# A nanobody against phosphoribosylpyrophosphate synthetase

The target is phosphoribosylpyrophosphate synthetase from *Psychroflexus*, possibly a single domain of it.

Target sequence: MDTQTLSQKIEELKQKGYLVNYSVKDNRIVNQDEKIELKIDDLIIDDFFRFEGMSNPSDTSILYAINTENGKKGTLVEGYGVNSSISKALAEKIK

Starting nanobody: QVQLQESGGGLVMTGGSLRLSCAVSGRTDDIKIVAWFRQAPGKEREFVSGMFWIDGKTYSADSVKDRFTISRDKTKNTVYLQMNSLKPEDTAVYYCAAIDRWVFNPKLRERLVDYWGQGTQVTVSS

All structures and binding effects here are computed rather than measured.

## The edges of the interface

Trial 1 introduces Arg109→Trp and Glu110→Leu into the nanobody's CDR3 (numbered sequentially), and predicted binding is much weaker. Arg109 forms a salt bridge with target Glu69, while Glu110 has no stable contact. The variant cannot be placed reliably on the target, so either mutation could be responsible. The starting design remains the baseline.

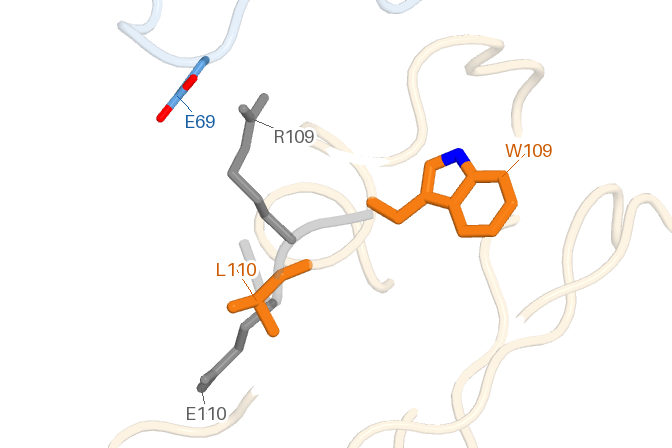
Arg109→Trp and Glu110→Leu overlaid on the earlier pose near target Glu69, with old side chains gray, new ones orange and target residues blue. Dashes in these pictures mark polar contacts in a single prediction; the discussion ignores those that don't recur across predictions.

Trial 2 combines Trp53→Arg in CDR2 with Leu112→Ser in CDR3, and predicted affinity is higher. Position 53 makes no stable contact before or after, and serine gives up leucine's packing against target Ile44. The contacts do not explain the gain, though that packing appears dispensable. Both mutations enter the baseline.

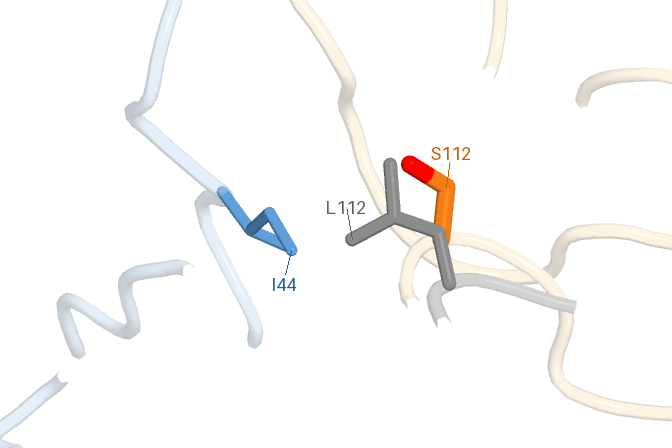
Leu112→Ser beside target Ile44.

In trial 3, Asp30→Asn in CDR1 with Leu108→Tyr in CDR3 is predicted to be strongly deleterious. Neither original residue holds the target, yet the variant has no convincing binding mode. The contacts offer no reason, and the baseline stands.

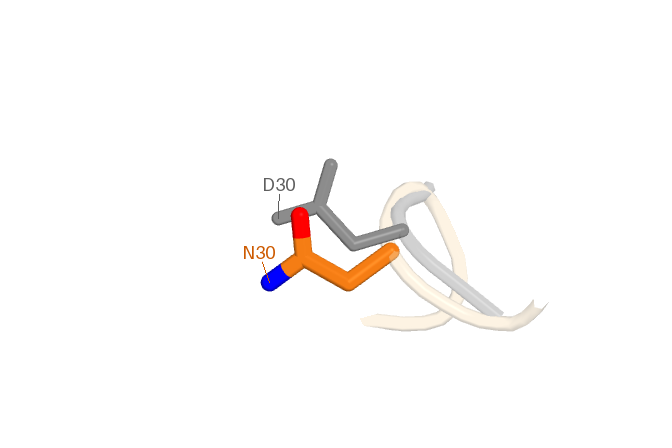
Asp30→Asn overlaid on the earlier pose, with no target residue close enough to draw.

## The middle of CDR3

Trial 4 pairs Arg101→Ile with Phe104→Leu, and predicted affinity is far lower. Arg101 lies against target Ile44 and forms a salt bridge with Asp46. Phe104 sits among the target's Ile40, Leu43, Ile45, Leu90 and Lys93. The variant has no reliable pose, plausibly because it loses both a charge pair and a broad hydrophobic ring. It is discarded.

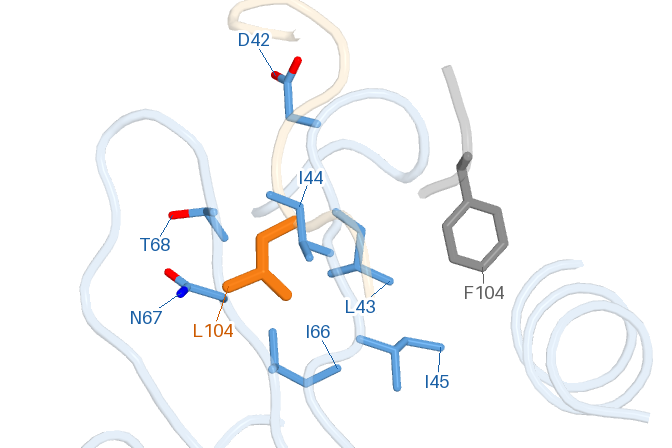
Phe104→Leu overlaid on the earlier pose, near target residues including Leu43, Ile44 and Ile45.

With Trp102→Phe and Phe104→Leu, trial 5 gives much weaker predicted binding. Trp102 makes a backbone hydrogen bond with target Ile45 and packs against Ile45, Phe48, Lys93 and Ile94. Shrinking both aromatics may leave this largely hydrophobic surface underfilled. No dependable complex emerges, and neither mutation is kept.

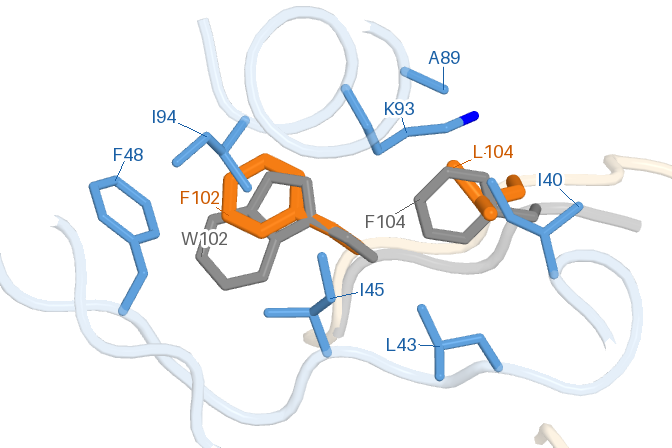
Trp102→Phe and Phe104→Leu overlaid on the earlier pose, near target Ile40, Ile45, Phe48 and Lys93.

## CDR1, CDR2 and the flank of CDR3

Trial 6 makes Asp30→Asn and Phe52→Ser, and predicted binding is stronger. Phe52 touches target Lys93 in the starting design, but neither position has a stable contact in the baseline or the variant. Elsewhere, the binder's Phe104 gains a backbone hydrogen bond with target Leu43, suggesting an indirect effect on how CDR3 sits. The pair is carried forward.

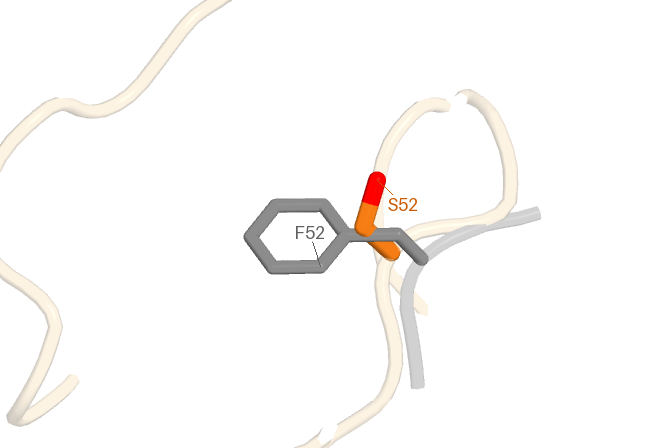
Phe52→Ser, with no target residue close enough to draw.

Trial 7 tests Asp55→Ser in CDR2 with Leu108→Tyr, and predicted affinity falls sharply. Neither original residue has a stable contact, so the contacts do not explain why the pose becomes uncertain. Since Asp30→Asn is tolerated in trial 6, suspicion falls on Tyr108, shared with trial 3. The baseline is unchanged.

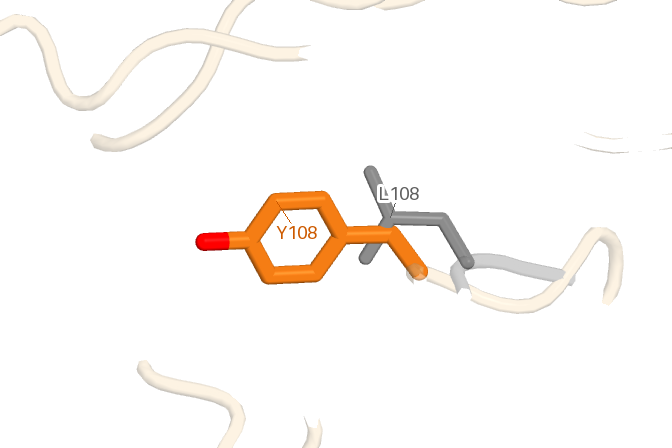
Leu108→Tyr, with no target residue close enough to draw.

## CDR3 along the target's strand and helices

In trial 8, Trp102→Leu with Phe104→Ile is predicted to be highly deleterious. The baseline's two rings cover the target's strand around Ile45 and its helix at Leu90, Lys93 and Ile94. The replacements are still hydrophobic but yield no trustworthy pose, suggesting that size and shape matter too. Both rings stay.

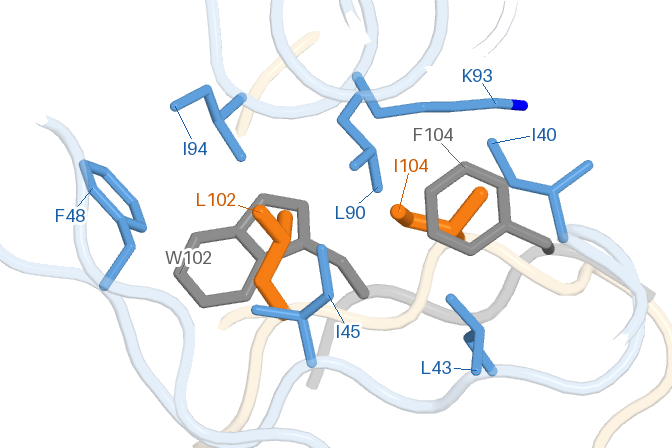
Trp102→Leu and Phe104→Ile, with target Ile40, Ile45, Phe48, Leu90 and Ile94 among the residues drawn.

Trial 9 introduces Val103→Tyr and Arg111→Tyr, and predicted binding is far weaker. Val103 rests on target Ile44, and its backbone hydrogen-bonds to Lys93. Arg111 donates a hydrogen bond to the backbone of target Glu69. Tyrosine may crowd the first site or fail to mimic arginine at the second, but no reliable pose is available to tell. The variant is dropped.

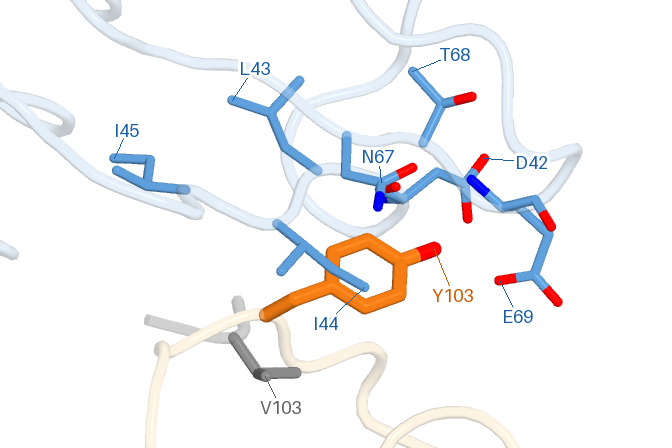
Val103→Tyr overlaid on the earlier pose, near target residues including Leu43, Ile44 and Ile45.

For trial 10, Phe104→Asp with Ser112→Ile, predicted affinity is much lower. Ser112 only grazes target Ile44, whereas Phe104 occupies a hydrophobic patch next to target Asp41. Burying a carboxylate there is probably costly, although this pair does not isolate the effect. The variant finds no credible pose and is set aside.

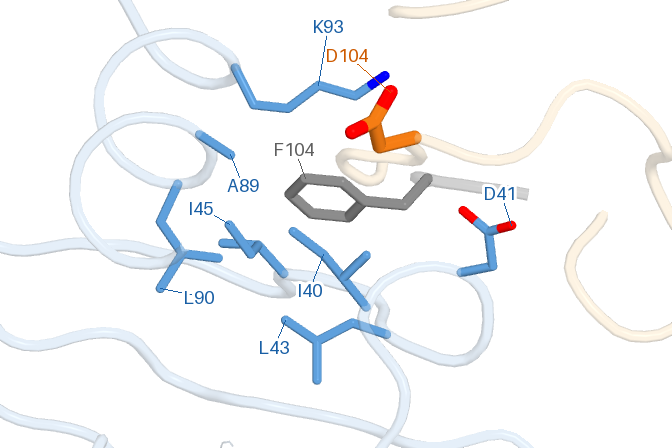
Phe104→Asp overlaid on the earlier pose, near target Ile40, Asp41, Leu43, Ile45 and Leu90.

Trial 11 combines Trp102→Phe with Arg111→Lys, and predicted binding is weaker. Lys111 preserves the hydrogen bond to target Glu69. Phe102 keeps the backbone bond to target Ile45 and the packing on Ile45, Phe48, Lys93 and Ile94, but no longer reaches Asp46 or Asp47. The smaller ring may explain the decline, though lysine could contribute. The baseline holds.

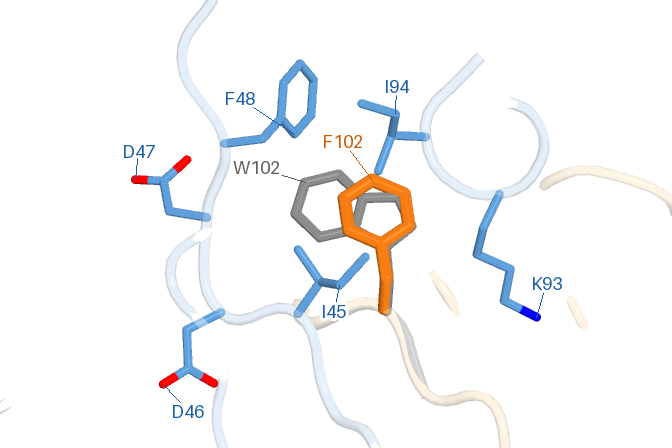
Trp102→Phe beside target Ile45, Asp46, Asp47, Phe48, Lys93 and Ile94.

Arg101→His and Phe104→Leu, in trial 12, are together predicted to be strongly deleterious. Histidine is shorter than arginine and mostly neutral, so it is a poor salt-bridge partner for target Asp46. Leucine again replaces the ring at 104, leaving the two effects entangled. The binding mode is unresolved, and neither mutation is retained.

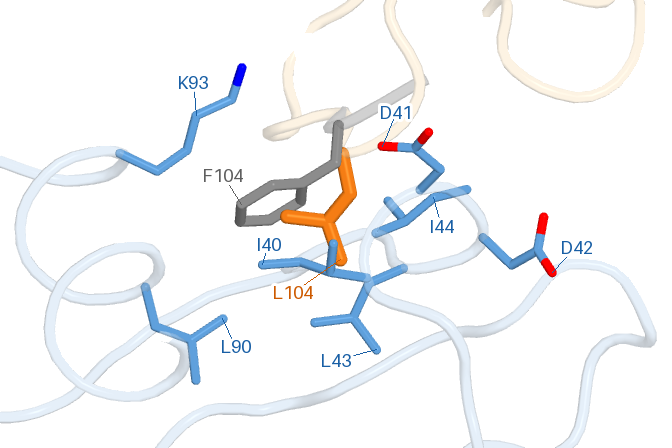
Phe104→Leu overlaid on the earlier pose, near target Ile40, Leu43, Leu90 and Lys93.

Trial 13 makes Phe104→Ile and Asn105→Gln, and predicted affinity drops steeply. In the baseline, these residues form backbone hydrogen bonds with target Leu43 and Asp41, respectively. The new residues could in principle make the same bonds, so the lack of a reliable pose may reflect poor side-chain fit. The baseline stays.

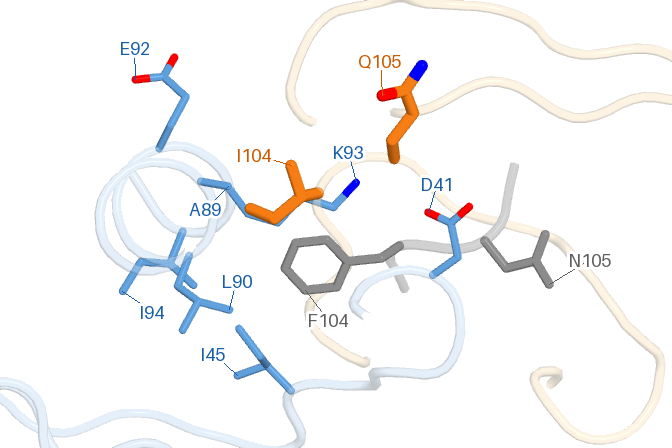
Phe104→Ile and Asn105→Gln overlaid on the earlier pose, near target Asp41, Ile45, Leu90 and Lys93.

## CDR3 around the target's Asp42 and Glu69

Trial 14 pairs Pro106→Val with Arg109→Trp, and predicted binding is stronger. Neither new residue has a stable contact, and the salt bridge to target Glu69 disappears. Instead, Asn105 hydrogen-bonds to target Asp42, and Leu108 packs against Asp42 and Glu69. Meanwhile, Trp102 and Val103 lose their contacts with target Lys93, and Phe104 its backbone bond to Leu43.

Removing proline may let the loop settle differently, though neither mutation can be credited alone. Trp109, also present in trial 1, is evidently acceptable in this context. This variant becomes the baseline.

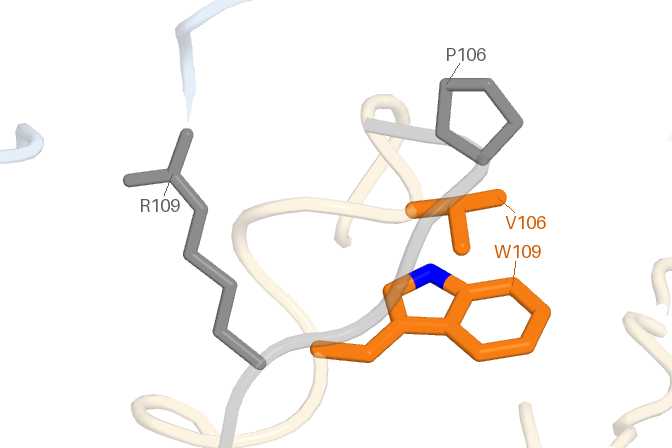
Pro106→Val and Arg109→Trp, with the old binder overlaid on the new pose and no target residue close enough to draw.

In trial 15, Asp100→Asn with Val113→Thr is predicted to be neutral. Both CDR3 substitutions roughly preserve shape, and neither position has a stable target contact before or after, which may explain the tolerance. They are not carried forward.

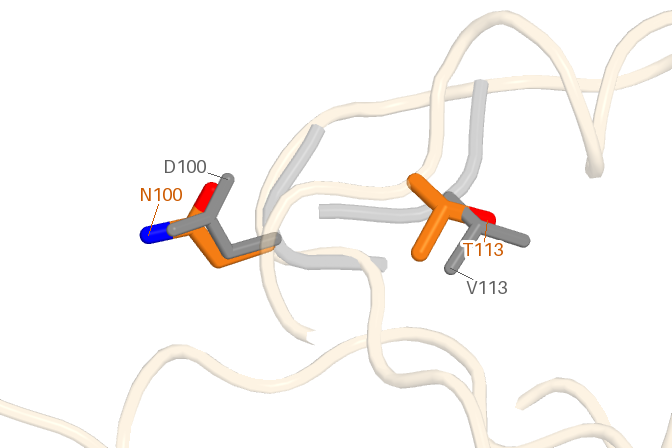
Asp100→Asn and Val113→Thr, with no target residue close enough to draw.

Trial 16 combines Leu108→Tyr with Glu110→Leu, and predicted affinity is far lower. Tyr108 keeps leucine's packing on target Asp42 and Glu69 and hydrogen-bonds to both, while the binder's Asn105 loses its bond to Asp42. Position 110 still has no stable contact. New hydrogen bonds thus need not improve a design. Every variant containing Tyr108 or Leu110 fares badly, though neither is tested alone, and the baseline stands.

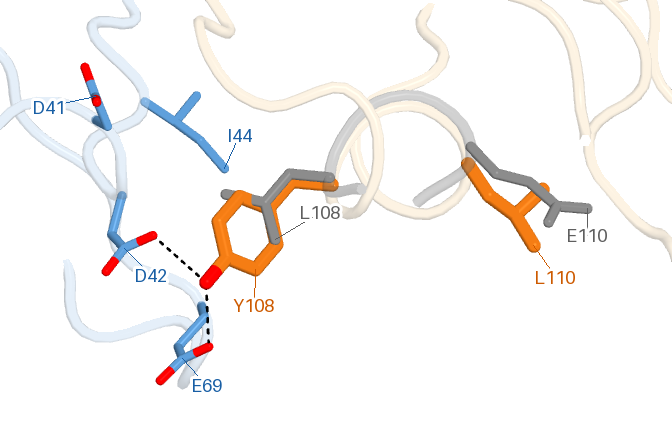
Leu108→Tyr and Glu110→Leu near target Asp41, Asp42, Ile44 and Glu69.

## What the target wants

The best design comes from trial 14 and carries Asp30→Asn, Phe52→Ser, Trp53→Arg, Pro106→Val, Arg109→Trp and Leu112→Ser. Its predicted binding is much stronger than the starting design's, with moderate confidence in the modelled interface.

Final nanobody: QVQLQESGGGLVMTGGSLRLSCAVSGRTDNIKIVAWFRQAPGKEREFVSGMSRIDGKTYSADSVKDRFTISRDKTKNTVYLQMNSLKPEDTAVYYCAAIDRWVFNVKLWERSVDYWGQGTQVTVSS

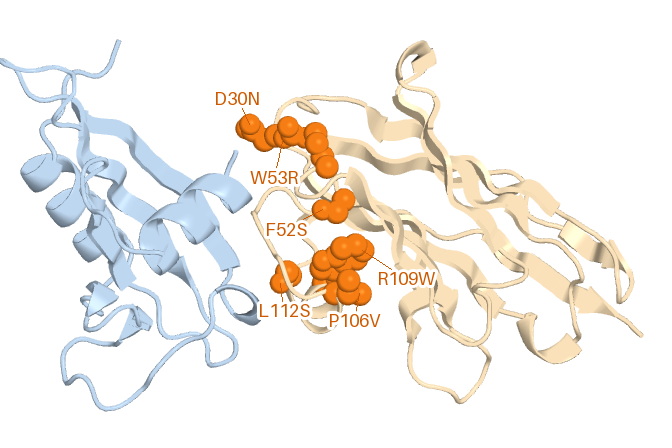
The final complex, with the target pale blue, the binder pale orange and side chains that differ from the start as orange spheres.

CDR3 carries the interface, yet none of the retained mutations makes a stable target contact. The predictions favor preserving the contact residues and varying their surroundings.

At the core, they favor large aromatics: Trp102 against target Ile45, Phe48 and Ile94, and Phe104 against target Ile40, Asp41, Ile45 and Lys93. Between them, compact Val103 rests on target Ile44, while backbone hydrogen bonds tie Trp102 and Asn105 to target Ile45 and Asp41. At the acidic rim, they favor positively charged Arg101 for target Asp46, polar Asn105 for Asp42, aliphatic Leu108 against Asp42 and Glu69, and Arg111 as a donor to the Glu69 backbone.

With the caution that all mutations come in pairs, the predictions argue against smaller side chains at binder positions 102 and 104, an acid at 104, losing arginine at 101, tyrosine at 103, 108 or 111, and leucine at 110.